# Designing an antibody Fv against an acylphosphatase

Target, an acylphosphatase from Actinomycetota: MTGPGPRRDEARLSAWVHGHVQGVGFRWWTRARALELGLTGFASNRPDGRVHVVAQGSREACEKLLELLRSGETPGSVDKVIADWAEPDATMTGFSER

Starting Fv, with each chain numbered sequentially: VH: QVQLQESGPGLVKPSETLSLTCTVSGGSISSDDVNWGWIRQPPGKGLEWIGSIYGIDSPYYNPSLKSRVTISVDTSKNQFSLKMNSMTAADTAVYYCARQTELEIEDSDGYSPSAFDYWGQGTLVTVSS VL: QSALTQPPSVSGAPGQRVAISCTGSSAFNSLGQEFHWYQQLPRTAPKLLIYGNSNRPSGVPDRFSGSQSGTSASLVITGLQPEDEADYFCQSILARPLIRVFGTGTKVTVL

Here is the predicted structure of the unmutated complex.
Amino acid sequence: MTGPGPRRDEARLSAWVHGHVQGVGFRWWTRARALELGLTGFASNRPDGRVHVVAQGSREACEKLLELLRSGETPGSVDKVIADWAEPDATMTGFSER
Amino acid sequence: QVQLQESGPGLVKPSETLSLTCTVSGGSISSDDVNWGWIRQPPGKGLEWIGSIYGIDSPYYNPSLKSRVTISVDTSKNQFSLKMNSMTAADTAVYYCARQTELEIEDSDGYSPSAFDYWGQGTLVTVSS
Amino acid sequence: QSALTQPPSVSGAPGQRVAISCTGSSAFNSLGQEFHWYQQLPRTAPKLLIYGNSNRPSGVPDRFSGSQSGTSASLVITGLQPEDEADYFCQSILARPLIRVFGTGTKVTVL
Repeated sequence: MTGPGPRRDEARLSAWVHGHVQGVGFRWWTRARALELGLTGFASNRPDGRVHVVAQGSREACEKLLELLRSGETPGSVDKVIADWAEPDATMTGFSER
Repeated sequence: QVQLQESGPGLVKPSETLSLTCTVSGGSISSDDVNWGWIRQPPGKGLEWIGSIYGIDSPYYNPSLKSRVTISVDTSKNQFSLKMNSMTAADTAVYYCARQTELEIEDSDGYSPSAFDYWGQGTLVTVSS
Repeated sequence: QSALTQPPSVSGAPGQRVAISCTGSSAFNSLGQEFHWYQQLPRTAPKLLIYGNSNRPSGVPDRFSGSQSGTSASLVITGLQPEDEADYFCQSILARPLIRVFGTGTKVTVL
């Protein structure tokens, strides 16, 4: 039996990814992993060369995505990931590349 | 506009090291949005990805070849290179260099990361004693 | 050896439709799995024909179309022309680890 308690378990990850991560398929890779984990959000190239990853879903799924971003398995090369946690946004759907 | 040209020896002896260079013209090898790869094709057969390099220092390789392959970039010459150790007759092939880029997907939320959009003309490397 | 299997050859008369399958093993089951297609005319380098399953680069005629379903992809050529006689390769990517995989190739013969 699965009980509905969606808001209690939901978390929002805001991750700032530093490295050679633009133009390398990083957003595509991140979106694929997020969708496999059932996460909503986006991965956005920033003008300063970083990628901003916002992911929303269960805390466990968001933490798994964060592990993947730091795993060395991504396209390009990740130097560091600065992660913050925030309140979920109930209107977020899908996972997009920006 | 962007053009790639392979150069290097056409004949290599068994057990020796292949060294090929790809010269890029009509664009910078250091451009942020592009990456570089090597692909080979044995005569009459299909294509095999050897490896690629992100930027100037982040190579990644086909696991079946990884132990004997090195890809590197020389920005001052606008070139990237392939070294492959311990060559055998099975390594006889046409070797291509190619450019990789993210391509916008018109009807979707994203970019396609993995296509090779420009290729060199290829160079035949024969491994023979 | 490749995990993307294509028929060795297909043929058609000018004006006809041909289809080329690219059958992936179960490893090609990622959400967002993408397939690309390359045309290789005799004694030339491959040329990008279709990317991201169904997108055509500038200069590729609309008689070439691609699609994806599950772990597999298809390239369709309508209105077959004599200059379409070439080898066609699909390509996809495995993400963990990152591996670029080409299909076994299909020779298209125009009768």

All structures and binding changes here are computed predictions, not measurements.

## 1. What does arginine in place of VH Tyr54 do?

This CDR-H2 tyrosine rests against the target's Val24, Pro75 and Gly76. The design comes out far behind the start in the prediction. No reliable binding pose emerges, probably because a flexible, charged side chain poorly replaces a ring on this nonpolar patch.

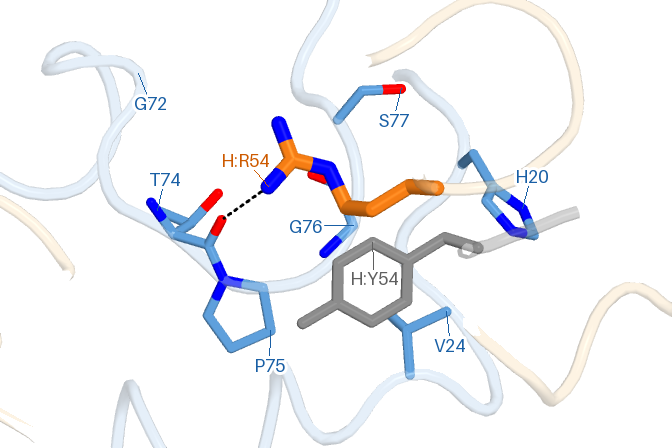
Arginine in place of VH Tyr54, with the old side chain gray, the new one orange and target residues, including Val24, Pro75 and Gly76, blue. Dashes in these pictures mark polar contacts in a single prediction; some don't hold up in repeat predictions, and the text doesn't count them.

## 2. What about aspartate in place of VH Tyr54?

The same ring contacts are at stake. This design also falls far behind in the prediction, with no dependable pose. With both charges faring badly, the patch seems to prefer an uncharged surface.

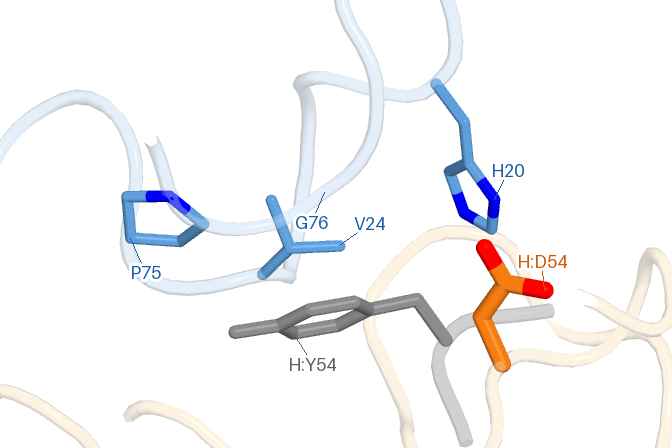
Aspartate in place of VH Tyr54, overlaid on the earlier pose near the target's Val24, Pro75 and Gly76.

## 3. How does proline in place of VL Leu31 fare?

The CDR-L1 leucine lies against Leu35 and Glu36 on a target helix. Proline comes out ahead in the prediction, giving a new running best. It keeps both contacts and adds the target's Ala32, and its ring may steady the loop against the helix.

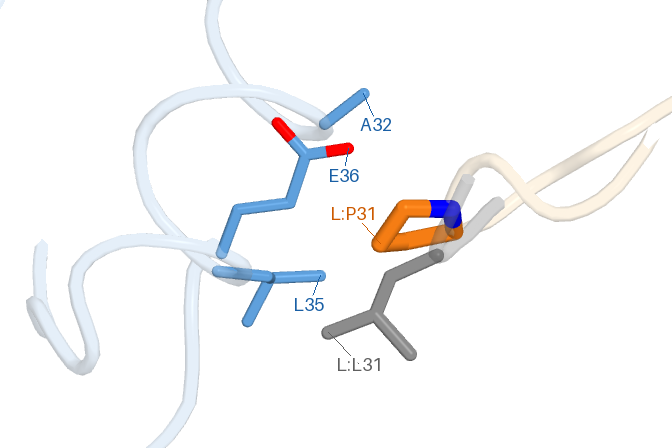
Proline in place of VL Leu31, beside the target's Ala32, Leu35 and Glu36.

## 4. What happens with tyrosine in place of VL Leu98?

This CDR-L3 leucine touches the target's Pro75. The prediction puts the design behind the running best. Tyrosine keeps Pro75 and reaches the target's Trp28, but other contacts shift: VL Arg96, for one, no longer leans on the target's Arg33. The larger ring may disturb its neighbors.

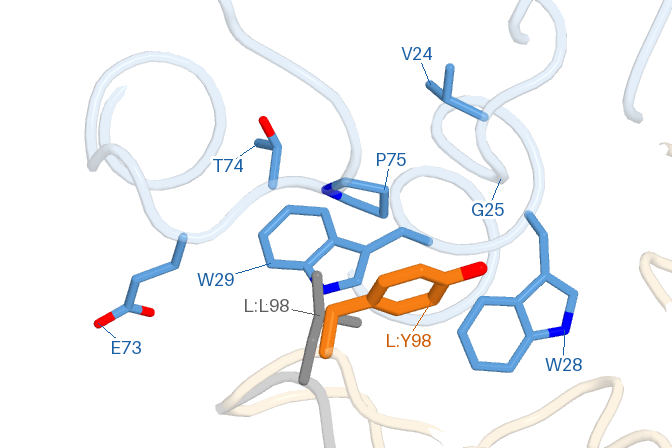
Tyrosine in place of VL Leu98, near the target's Trp28, Trp29 and Pro75.

## 5. What follows from tyrosine in place of VH Asp32, aspartate in place of VH Asn35 and serine in place of VH Pro113?

Asp32 makes a backbone hydrogen bond to the target's His20, Asn35 bonds to its Gly23 backbone, and Pro113 sits against its Gly25 and Trp28. Together the mutations land far behind in the prediction. The pose is uncertain, and no single change can be blamed.

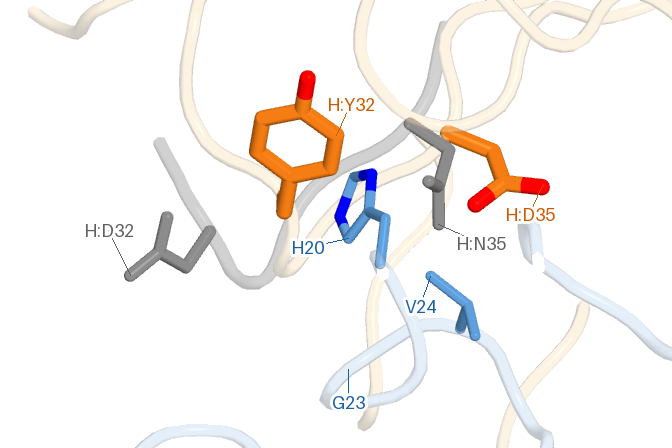
Tyrosine and aspartate in place of VH Asp32 and Asn35, overlaid on the earlier pose by the target's His20, Gly23 and Val24.

## 6. What is the effect of serine in place of VL Arg96?

The arginine forms a salt bridge with the target's Glu73 and lies along its Arg33. Serine comes out far behind in the prediction, without a trustworthy pose. It likely lacks both the reach and the charge for those contacts.

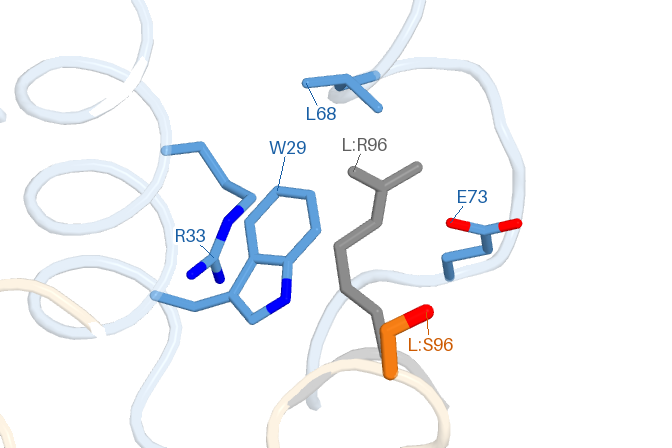
Serine in place of VL Arg96, near the target's Trp29, Arg33 and Glu73.

## 7. How about glutamate in place of VL Leu98?

Leucine provides nonpolar contact with the target's Pro75. In the prediction, the design ends up far behind. No clear pose is found; a carboxylate is plausibly unwelcome beside Pro75 and the target's acidic Glu73.

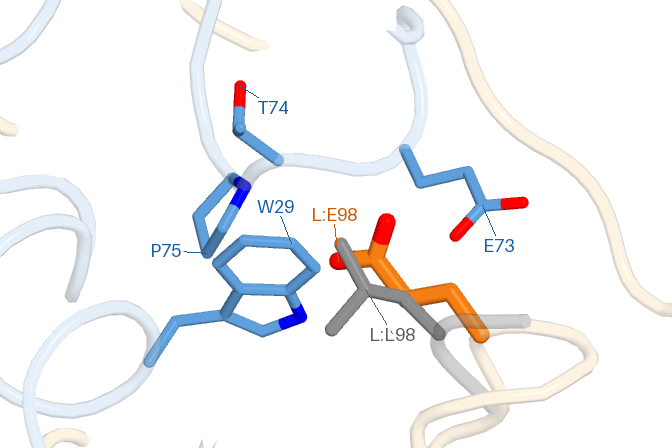
Glutamate in place of VL Leu98, overlaid on the earlier pose near the target's Trp29, Glu73 and Pro75.

## 8. What does proline in place of VL Ile93 change?

The isoleucine presses on the target's Trp28. Proline comes out behind in the prediction. It still touches Trp28, but VH Gly55 loses its backbone hydrogen bond to the target's His20, and VL Pro31 leaves the target's Ala32. A reshaped CDR-L3 may shift the whole fit.

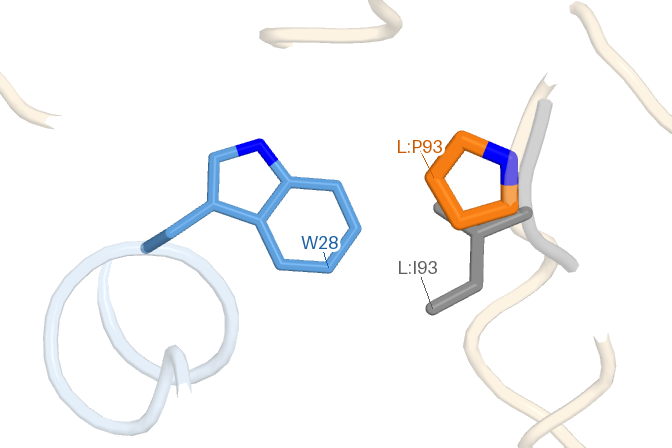
Proline in place of VL Ile93, beside the target's Trp28.

## 9. What comes of serine in place of VH Tyr111, glutamine in place of VH Pro113 and leucine in place of VL Pro31?

On the target, Tyr111 covers Arg27, Pro113 meets Gly25 and Trp28, and Pro31 touches Ala32, Leu35 and Glu36. The prediction leaves this design far behind. It has no settled pose, and although leucine undoes an earlier gain, the three effects cannot be separated.

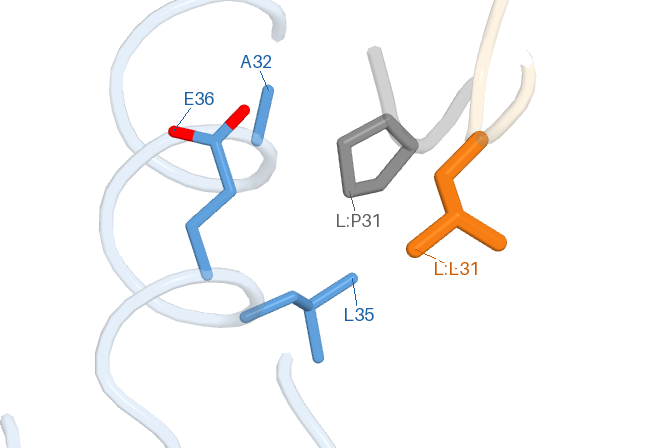
Leucine in place of VL Pro31, overlaid on the earlier pose by the target's Ala32, Leu35 and Glu36.

## 10. Where does glutamate in place of VH Tyr111 lead?

This CDR-H3 tyrosine lies against the target's Arg27. The design comes out about level in the prediction, so the running best stays. Glutamate only grazes the target's Arg31 and Glu97, and VH Pro113 loses its contacts. A new hydrogen bond from VH Ser112 to Arg27 may compensate.

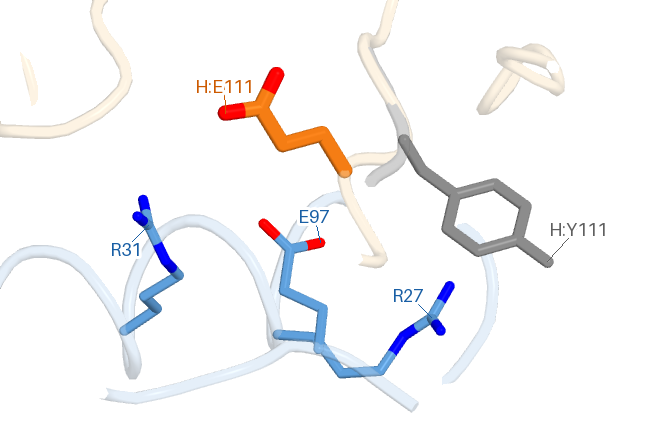
Glutamate in place of VH Tyr111, near the target's Arg27, Arg31 and Glu97.

## 11. What about alanine in place of VH Asp32, isoleucine in place of VH Pro113 and proline in place of VL Ser30?

Asp32 and Ser30 hydrogen-bond to the target's His20 and Arg33 respectively, while Pro113 meets its Gly25 and Trp28. The trio finishes far behind in the prediction, with no reliable pose. Replacing Pro113 is common to this design and designs 5 and 9, which is suggestive, but it never changes alone.

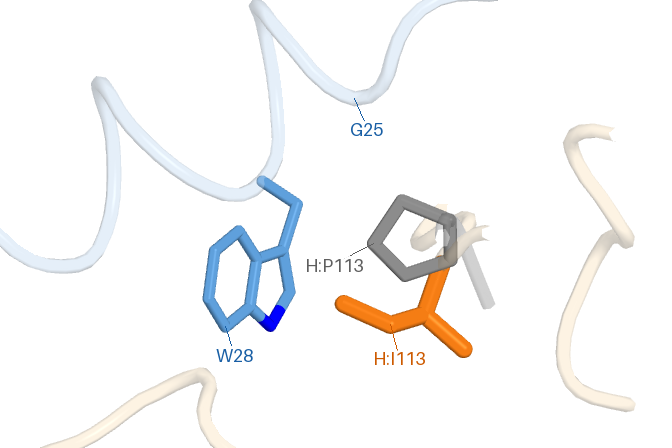
Isoleucine in place of VH Pro113, overlaid on the earlier pose by the target's Gly25 and Trp28.

## 12. How do threonine in place of VH Asp32, tyrosine in place of VL Pro31 and isoleucine in place of VL Arg96 combine?

The old residues supply the backbone bond to the target's His20, packing on its helix and the salt bridge to its Glu73. The design comes out behind in the prediction. Threonine only brushes His20 and Gln22, tyrosine keeps Leu35 and Glu36 but misses Ala32, and isoleucine trades the salt bridge for packing against Trp29 and Glu73. Any of these losses could contribute.

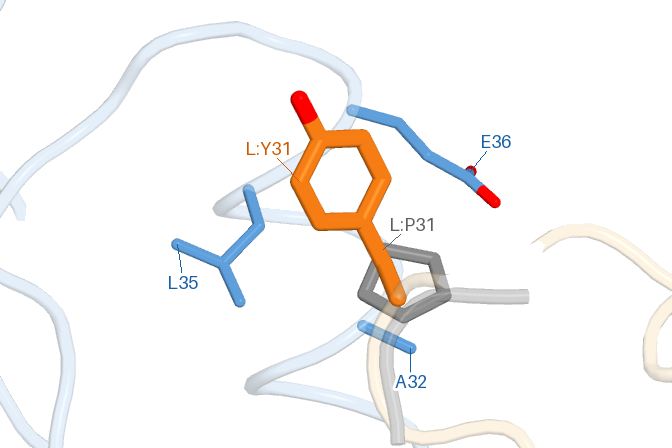
Tyrosine in place of VL Pro31, beside the target's Ala32, Leu35 and Glu36.

## 13. What happens with arginine in place of VH Asp32, alanine in place of VL Gly32 and leucine in place of VL Ala95?

All three make backbone hydrogen bonds, to the target's His20, Trp28 and Trp29 respectively, and Ala95 also touches Trp28. This combination moves ahead in the prediction and becomes the running best.

The new alanine keeps its bond, and both it and the leucine nestle against the target's Trp28 and Ala32. The arginine merely skims Gln22, the bonds to His20 and Trp29 go, and VL Arg96 switches its salt bridge from Glu73 to Glu36. Fuller nonpolar coverage of the helix may explain the gain, though no mutation is isolated.

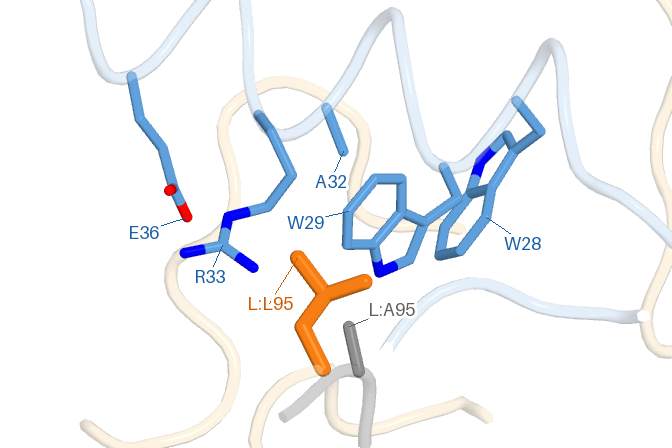
Leucine in place of VL Ala95, near the target's Trp28, Trp29 and Ala32.

## 14. What does proline in place of VH Asp33 do?

The aspartate makes only glancing contact with the target's Gln22 and Gly23. Proline drops far behind the running best in the prediction. It does settle against Gly23, so the contacts do not explain the result; it may strain CDR-H1.

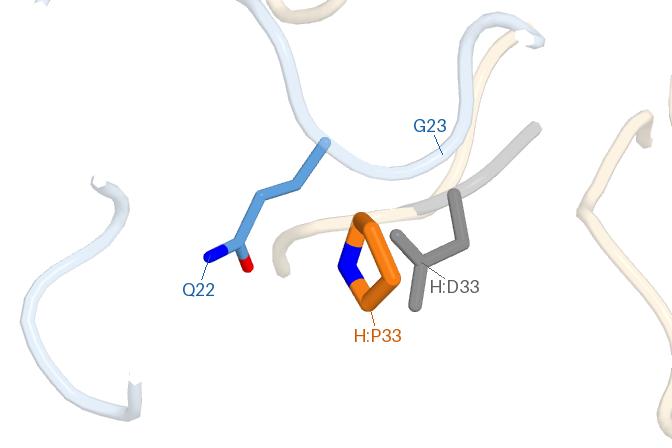
Proline in place of VH Asp33, beside the target's Gln22 and Gly23.

## 15. How does isoleucine in place of VL Pro31 fare?

The proline now touches the target's Leu35 and Glu36. The prediction places isoleucine far behind. Only the Leu35 contact remains, a small loss for so large a drop, which suggests that proline's effect on loop shape matters.

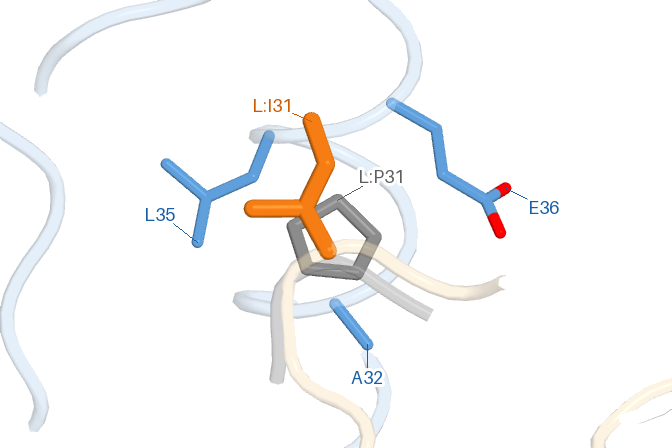
Isoleucine in place of VL Pro31, near the target's Ala32, Leu35 and Glu36.

## 16. What is the effect of lysine in place of VH Tyr60?

This CDR-H2 tyrosine has no consistent contact with the target. Lysine comes out ahead in the prediction and is kept. It hydrogen-bonds to the backbone of the target's Gly72 and Thr74, and VH Ser58 regains a bond to Ser77. The long side chain likely brings its amine to carbonyls that tyrosine could not engage.

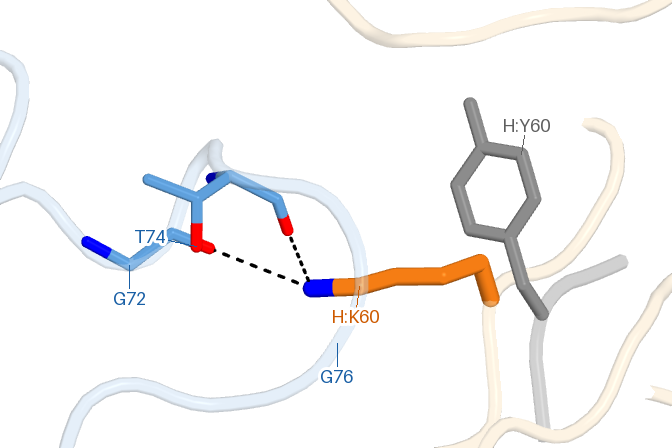
Lysine in place of VH Tyr60, near the target's Gly72, Thr74 and Gly76.

## What does this target want from a binder?

Design 16 is the overall best, far ahead of the start in the prediction. It carries VH Arg32 and Lys60, with VL Pro31, Ala32 and Leu95.

Final sequence: VH: QVQLQESGPGLVKPSETLSLTCTVSGGSISSRDVNWGWIRQPPGKGLEWIGSIYGIDSPKYNPSLKSRVTISVDTSKNQFSLKMNSMTAADTAVYYCARQTELEIEDSDGYSPSAFDYWGQGTLVTVSS VL: QSALTQPPSVSGAPGQRVAISCTGSSAFNSPAQEFHWYQQLPRTAPKLLIYGNSNRPSGVPDRFSGSQSGTSASLVITGLQPEDEADYFCQSILLRPLIRVFGTGTKVTVL

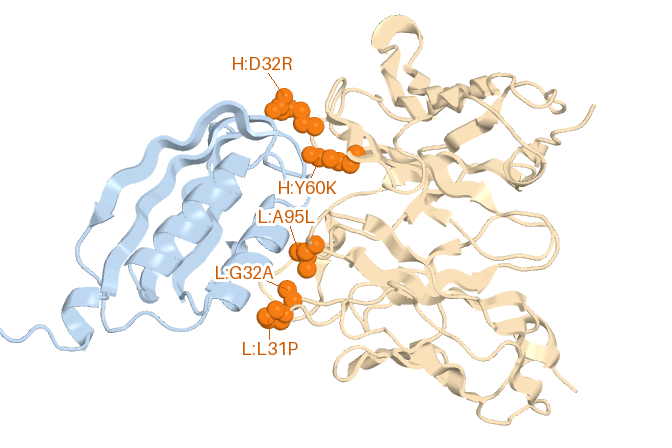
The final complex, with the target pale blue, the binder pale orange and side chains that differ from the start as orange spheres.

The predictions favor nonpolar coverage of the target's helix from Trp28 to Glu36, through proline at VL 31 and aliphatic side chains at VL 32, 93 and 95, with VH Pro113 also against Trp28. Around the target's Pro75, they favor tyrosine at VH 54 and leucine at VL 98.

Polar contacts complete the modelled interface. VH Lys60 reaches the target's loop backbone, and VL Arg96 pairs with its Glu36. VH Asn35 bonds to the target's Gly23 and VH Glu102 pairs with its Arg27, though neither is tested alone. VH 111 tolerates tyrosine or glutamate.

The predictions disfavor charged residues at VH 54, glutamate or tyrosine at VL 98, serine at VL 96, isoleucine at VL 31, and proline at VH 33 or VL 93.